# Reshaping a minibinder's interface with SsrA-binding protein

The starting design is a three-helix minibinder of 64 residues. Its target is bacterial SsrA-binding protein, which helps rescue stalled ribosomes.

Target: MEANETVKVVAQNRKARHDYHVIQTYEAGISLLGTEVKSVREGHVNLRDAFARVHEGEVLLYSMGISAYRNRGYTEVDERRVRKLLLNRSEIRKIQRQVLEKGYTLVPLQVYFKGQYLKVELAVVQGKREYDKRVTKEEQQAKRELDREIKNRRKY

Starting design: DEIERLQKLLNELIDLAGEAVLNGDKEAFREMLRIIREEDLTEGVLQQVRNQYNRFLKIKRHRQ

Structure prediction before any mutation:
């Protein structure tokens, strides 16, 4: 970053840095509610399970937690509501091709202020491990069935 | 447009995977498998469906 704009990191996704190989990153803006801004400035952001998808020409960020300040009984803000990431059209096209052609995943690595604007470091990543050993027996069977169906498609 | 077709199918598959895992929706699971079997999908889309299914499993565990 150039010295004439300050960067202040609000939150980092430590799990994503451990779990993934980073292929490419993008700097995205993010659309917040007014009630969320104070919580973000205070660092009350959880990126652990967050991911993004391309949907109808936009990039949407899912499962990012922002602790909303509210008066009890007056505010019903979903702390993990879907949020729109702001990227230019050419960036969205590149991301879309990477996801569709190579099967890469989109995860946020960090959220930071660049000057007065909130930014998300959006990463195109490839998983290091796809298996979670803590699944139940029923979930393991369903997972095997899914893997079998995908494998049968690949035969030809 | 082939890209838009694939993106629409991928988004549908991800929604079905989420319903199947997070809500225990067995019909969503079966529909996900039907689409994988019957629609013309790229290796990238299939890999992304597997990745997202596994992510939903991790999210479910963290909620427990």
């Amino acid at each position: 970053m150039e010295a004439n704009e300050t960067v202040k990191v609000v939150a980092q996704n430590r799990k994503a840095r451990h779990d993934y190989h980073v292929i490419q990153t993008y700097e995205a803006g993010i659309s917040l509610l007014g009630t969320e801004v104070k919580s973000v400035r205070e660092g009350h952001v959880n990126l652990r399970d967050a991911f993004a998808r391309v949907h109808e020409g936009e990039v949407l960020l899912y499962s990012m937690g922002i602790s909303a300040y509210r008066n009890r009984g007056y505010t019903e803000v979903d702390e993990r509501r879907v949020r729109k990431l702001l990227l230019n059209r050419s960036e969205i096209r590149k991301i879309q091709r990477q996801v569709l052609e190579k099967g890469y995943t989109l995860v946020p690595l960090q959220v930071y202020f660049k000057g007065q604007y909130l930014k998300v470091e959006l990463a195109v990543v490839q998983g290091k491990r796809e298996y979670d050993k803590r699944v139940t027996k029923e979930e393991q069977q369903a997972k095997r069935e899914l893997d079998r169906e995908i494998k049968n498609r690949r035969k030809y | 447009d082939e890209i838009e077709r694939l993106q629409k199918l991928l988004n549908e598959l991800i929604d079905l995977a989420g319903e199947a895992v997070l809500n225990g929706d067995k019909e969503a699971f079966r529909e996900m498998l039907r689409i994988i079997r019957e629609e013309d999908l790229t290796e990238g889309v299939l890999q992304q469906v597997r990745n997202q299914y596994n992510r939903f499993l991790k999210i479910k565990r963290h909620r427990q």

Binder helix 1 lies against target R53, V54 and L100, while helix 2 follows the target's C-terminal helix from A142 to R153. Helix 3 runs between that target helix and a surface formed by target F51, G103 and T105.

Every structure and every verdict on binding here comes from a computer prediction, with nothing measured. Each candidate is built on the baseline, the best design so far, and compared with it. Mutations always refer to the binder.

## Around target L100 and the C-terminal helix

The first candidate, V45L, leaves the modelled interaction about as strong as before. Valine at this helix 3 position only grazes target L100, and the longer leucine does the same. The added carbon finds no real packing, and the baseline keeps V45.

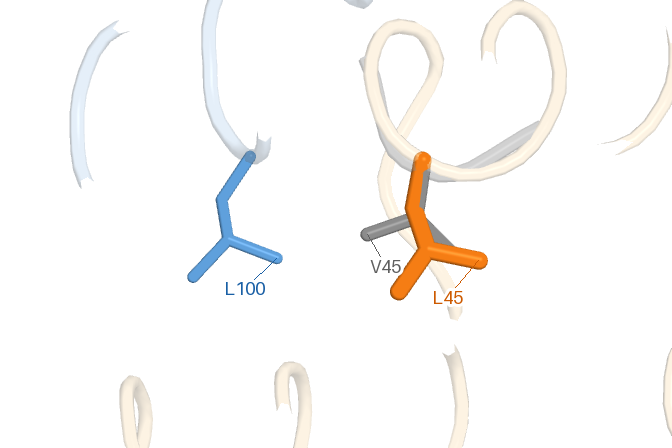
V45L beside target L100, with the old side chain in gray, the new one in orange and target residues in blue. Here and below, any dashes link polar atoms that lie close in one sampled model; the discussion ignores those that don't recur across predictions.

L33I, in helix 2, makes no appreciable difference to predicted strength. Leucine rests against target E145, L146 and E149, whereas isoleucine, branched closer to the backbone, reaches only the last two. The E145 contact appears dispensable, but nothing is gained, so L33 stays.

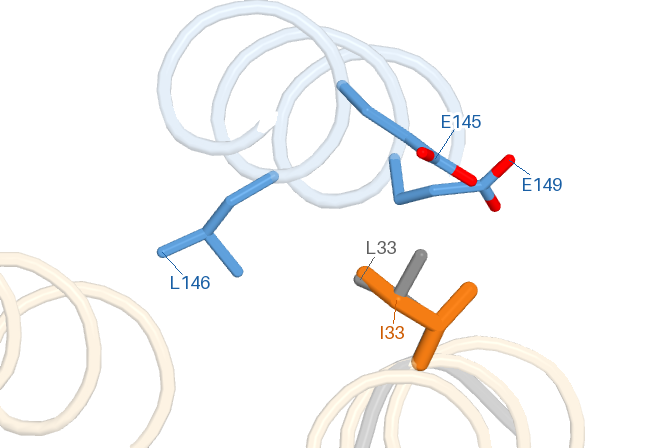
L33I with target E145, L146 and E149.

With D40Q, the modelled interaction holds level. This loop residue just brushes target R153 as either aspartate or glutamine. The aspartate makes no salt bridge there, which may be why removing its charge matters little. The mutation is not kept.

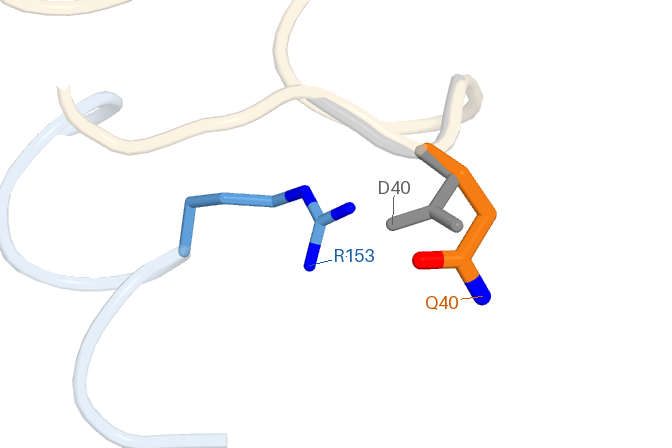
D40Q near target R153.

## Helix 1 and the two ends of helix 3

L6Y+R61Y weakens the modelled interaction. In the baseline, binder L6 in helix 1 touches target L100, and binder R61, late in helix 3, lies against target R134 and forms a salt bridge with target E139. The candidate cannot be placed reliably and is dropped. Extra bulk at position 6 or lost charge at 61 could be responsible, but the pair does not separate them.

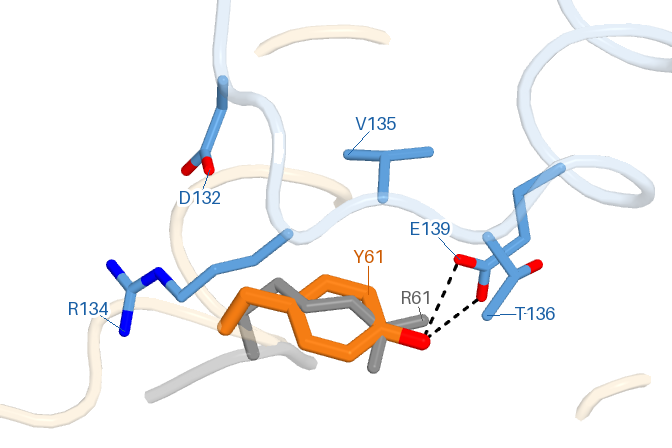
R61Y with target D132, R134, V135, T136 and E139.

Predicted strength is essentially unchanged by Q7N in helix 1. The shorter amide still contacts target V54 and hydrogen-bonds to its backbone, but gives up the packing against target L100 and the hydrogen bond to target Q96. Those longer reaches seem to contribute little. Q7 remains.

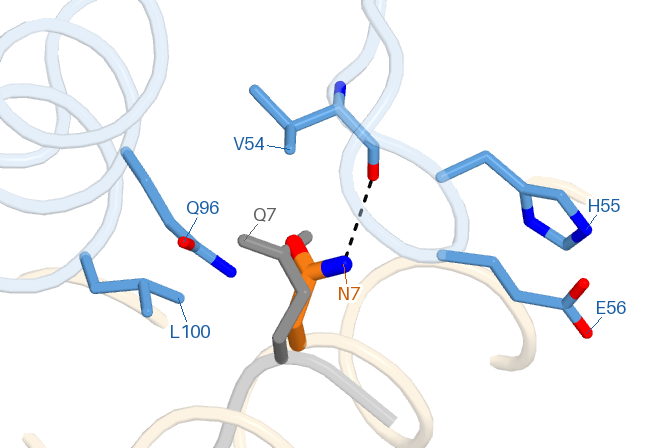
Q7N among target V54, H55, Q96 and L100.

N11D, a turn further along, gives a weaker modelled interaction. The asparagine hydrogen-bonds to target R53, H55 and the backbone of V54. Aspartate has a similar shape, but it is charged and its side chain cannot donate a hydrogen bond, which plausibly disrupts this network. No trustworthy pose is available to check that idea, and N11 is retained.

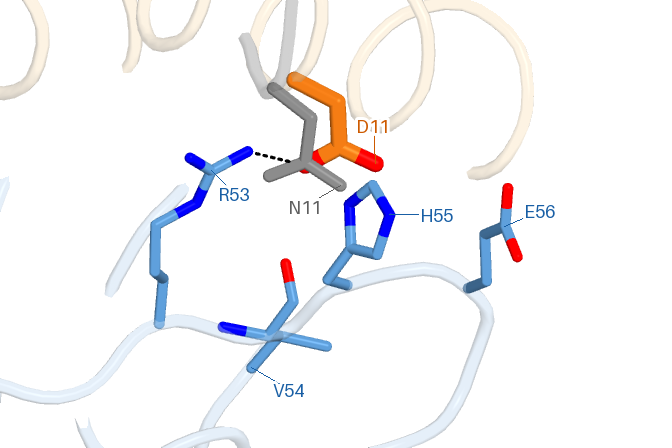
N11D with target R53, V54, H55 and E56.

T42H neither strengthens nor weakens the modelled interaction noticeably. In the loop before helix 3, threonine hydrogen-bonds to the backbone of target L100, while histidine hardly reaches that residue. The bond looks nonessential, and the starting design is still the baseline.

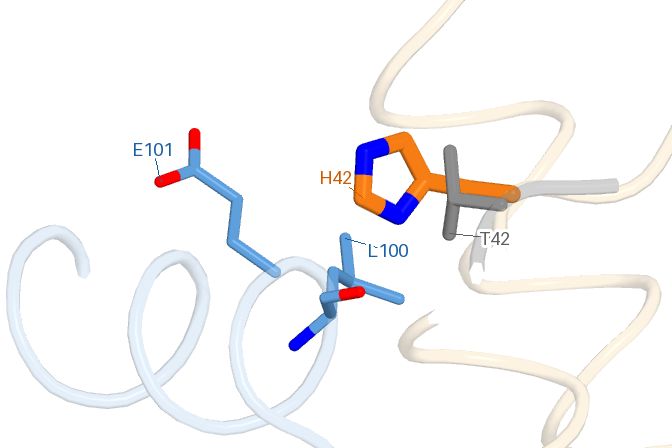
T42H beside target L100 and E101.

## Helix 3 and its neighbor, helix 2

R55I makes the modelled interaction much stronger. The helix 3 arginine lies against target F51 and hydrogen-bonds to the backbone of target D49. Isoleucine loses the bond but keeps the ring contact. Around it, binder Q52 and I59 now meet F51 too, and binder N51 gains a hydrogen bond to target T105. A compact hydrophobic side chain probably suits this aromatic patch better than a long, charged one, letting its neighbors settle. I55 enters the baseline.

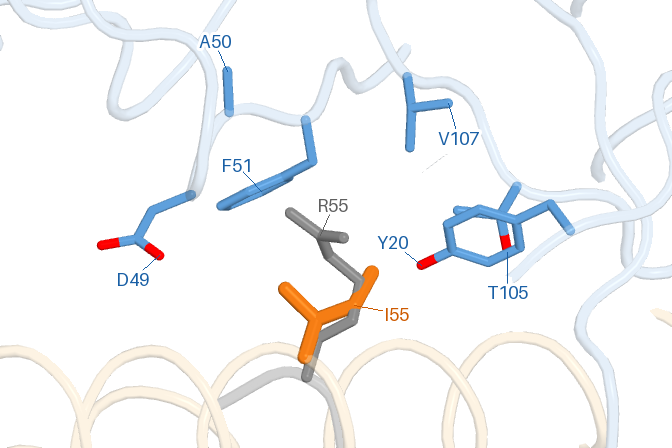
R55I with target Y20, D49, F51, T105 and V107.

In helix 2, F29H leaves predicted strength about where it was. Phenylalanine contacts target A142 and E145, while histidine keeps the A142 contact and hydrogen-bonds to E145. Exchanging packing for a polar bond appears to be an even trade, and the baseline is unchanged.

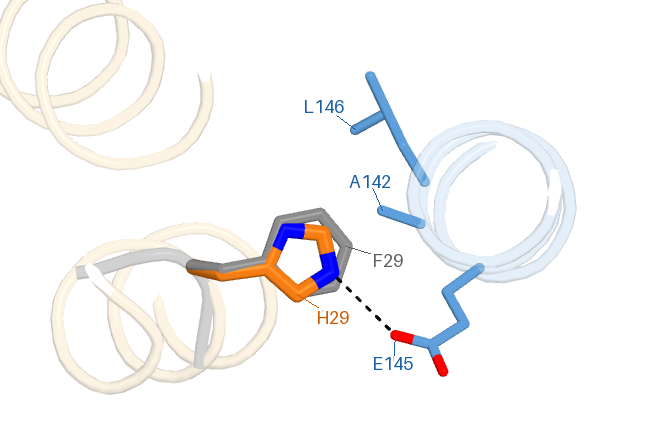
F29H with target A142, E145 and L146.

The modelled interaction becomes far weaker with G44L. This glycine, early in helix 3, sits just off the target stretch from V99 to G103. Leucine probably needs room that is not there, although the candidate has no dependable pose in which to see a clash. G44 stays.

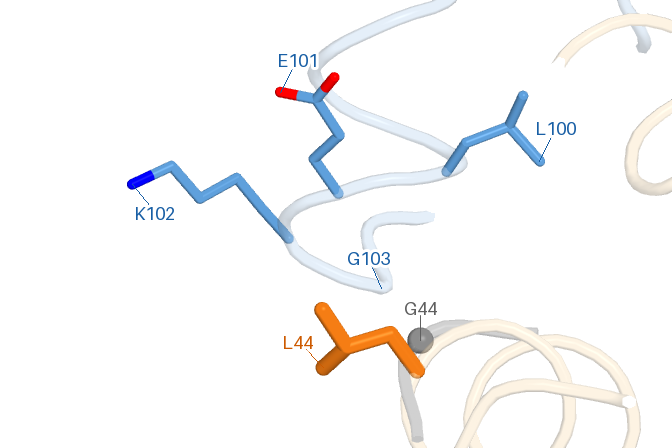
G44L beside target L100, E101, K102 and G103.

I55V+H62T, both in helix 3, sharply weakens the modelled interaction. Valine still touches target F51. Threonine still touches target R48 and D49 but lacks the histidine's hydrogen bonds to them, and binder N51 loses its bond to target T105. Lost polar contacts, a smaller side chain at position 55, or both may account for the decline. Neither mutation is kept.

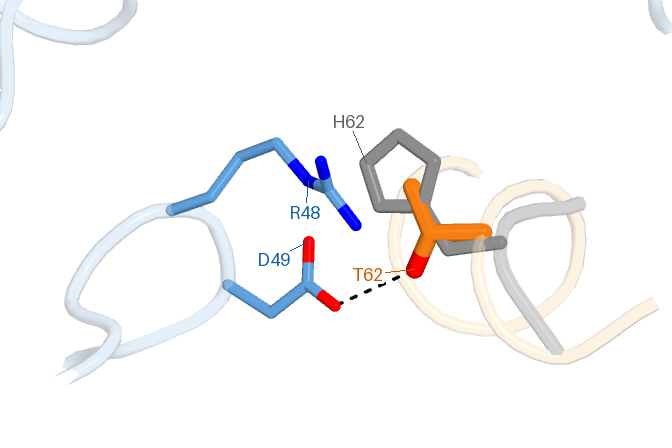
H62T with target R48 and D49.

Q52M strengthens the modelled interaction and is carried forward. Both side chains reach from helix 3 to target F51, but flexible, nonpolar methionine is likely a better partner for the ring than an amide. Nearby contacts shift as well: binder Q47 meets target G103 and binder R61 pairs with target E139, while binder I55 loses its contact with F51.

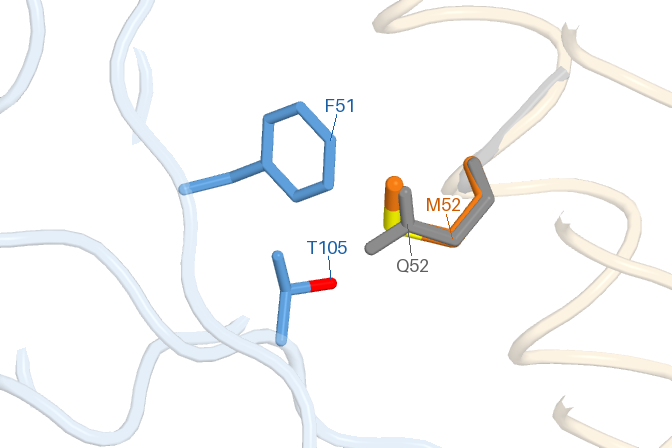
Q52M with target F51 and T105.

With I59K, the modelled interaction is much weaker. Isoleucine, late in helix 3, rests on target D49 and F51, whereas lysine leaves both and hydrogen-bonds to target S63. That bond seems a poor replacement for nonpolar cover over the ring, so the baseline keeps I59.

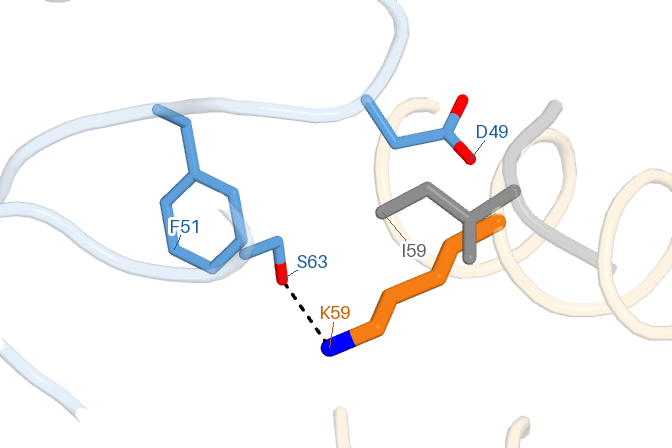
I59K among target D49, F51 and S63.

F29H, now on the baseline containing M52, has little effect on predicted strength. Histidine again keeps the contact with target A142 and swaps packing against target E145 for a hydrogen bond. The trade comes out even in both backgrounds, and this candidate is set aside.

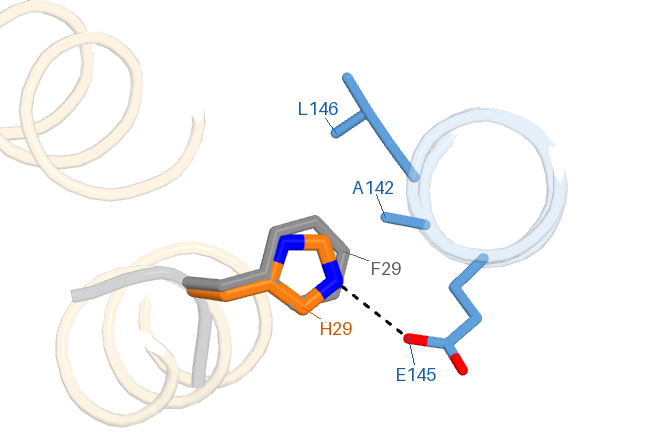
F29H beside target A142, E145 and L146.

## Contacts near target V99, R53 and I150

F29H+Q48H yields a stronger modelled interaction, and both mutations join the baseline. Binder H29 behaves as before. In helix 3, Q48 touches target V99 and hydrogen-bonds to target T105, while H48 touches target V99 and G103 and bonds to the backbone of target Y104. Binder I55 also regains target F51. Since F29H alone changes little on the same baseline, the gain likely comes from Q48H, by itself or in concert with H29.

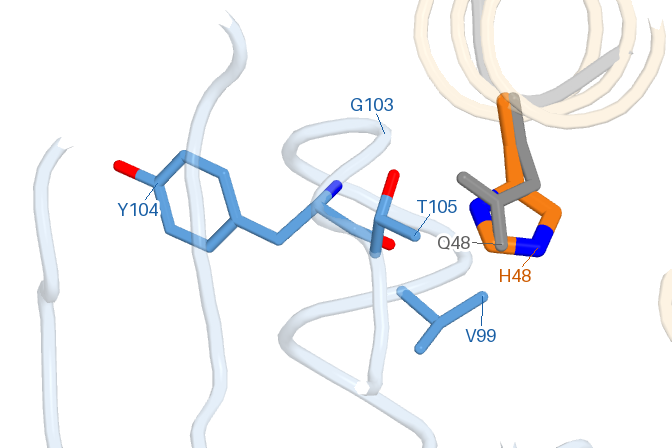
Q48H with target V99, G103, Y104 and T105.

I14R+V45W greatly weakens the modelled interaction and is discarded. In the baseline, binder I14 in helix 1 lies against target R53, and binder V45 skims target L100. Arginine could bring like charges together, and tryptophan could be too large where leucine was tolerated. With two mutations and no reliable pose, both explanations remain conjecture.

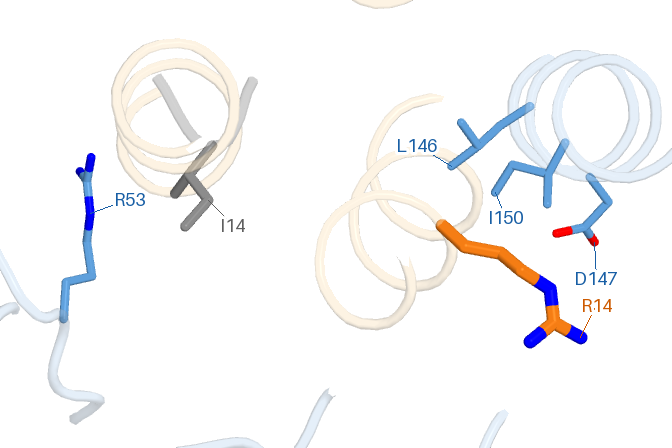
I14R laid onto the earlier design's pose, with target R53, L146, D147 and I150.

After H48S, the modelled interaction is about equally strong. Serine gives up the histidine's packing and its bond to target Y104, and instead hydrogen-bonds to the backbone of target V99. The ring therefore seems unnecessary. A bond to the target backbone may be the useful shared feature, though the starting glutamine also had one, so the contacts do not settle it. H48 stays.

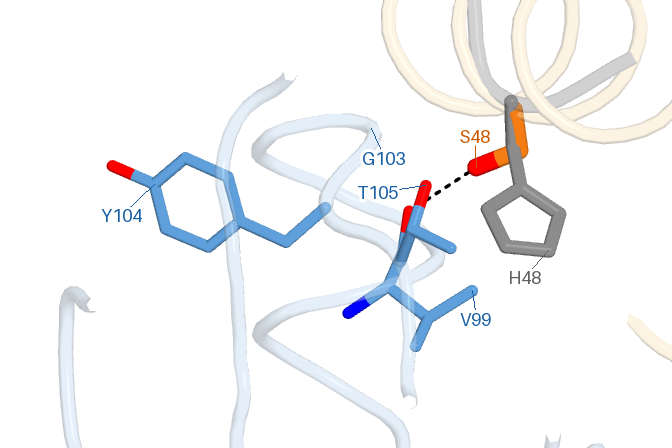
H48S with target V99, G103, Y104 and T105.

L46F brings no clear change in predicted strength. Leucine and phenylalanine both extend from helix 3 to target I150 and R153. The site appears to accept the larger hydrophobic group without rewarding it, and L46 is retained.

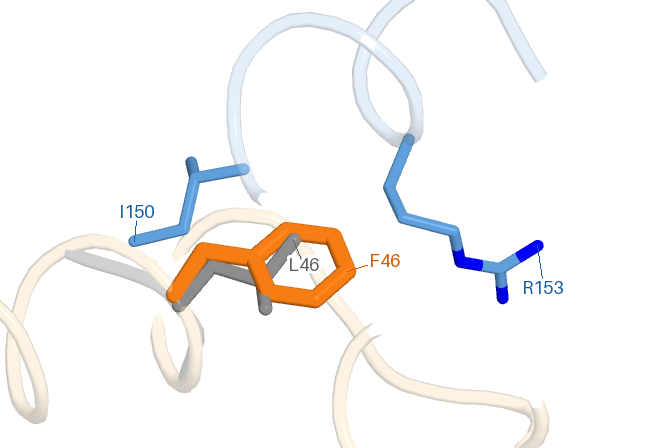
L46F beside target I150 and R153.

## The whole interface

The best design carries F29H+Q48H+Q52M+R55I. Its modelled interaction is much stronger than that of the start, and its interface is predicted with confidence.

Final design: DEIERLQKLLNELIDLAGEAVLNGDKEAHREMLRIIREEDLTEGVLQHVRNMYNIFLKIKRHRQ

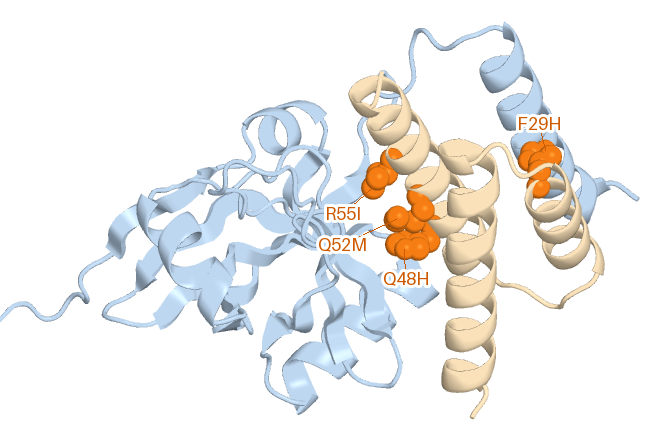
The final complex, with the target in pale blue, the binder in pale orange and side chains that differ from the start as orange spheres.

The predictions most clearly favor nonpolar side chains around target F51, supplied by binder M52, I55, F56 and I59. Beside this patch they favor hydrogen-bonding residues: histidine or serine at binder position 48, and asparagine over aspartate at 11. The bonds from binder N51 and H62 may also help, though neither residue is tested alone.

Along the target's C-terminal helix, the model combines packing around target L146 and I150 with salt bridges from binder R37, E43, R50 and K60. Binder positions 29, 33 and 46 accept the alternatives tried, without clear gain on their own.

The predictions argue against bulk at binder G44, negative charge at position 11, and positive charge at 55 or 59. Overall, they favor a binder that covers target F51 with hydrophobic side chains, keeps glycine next to target V99 to G103, and preserves the hydrogen bonds at target R53 and V54.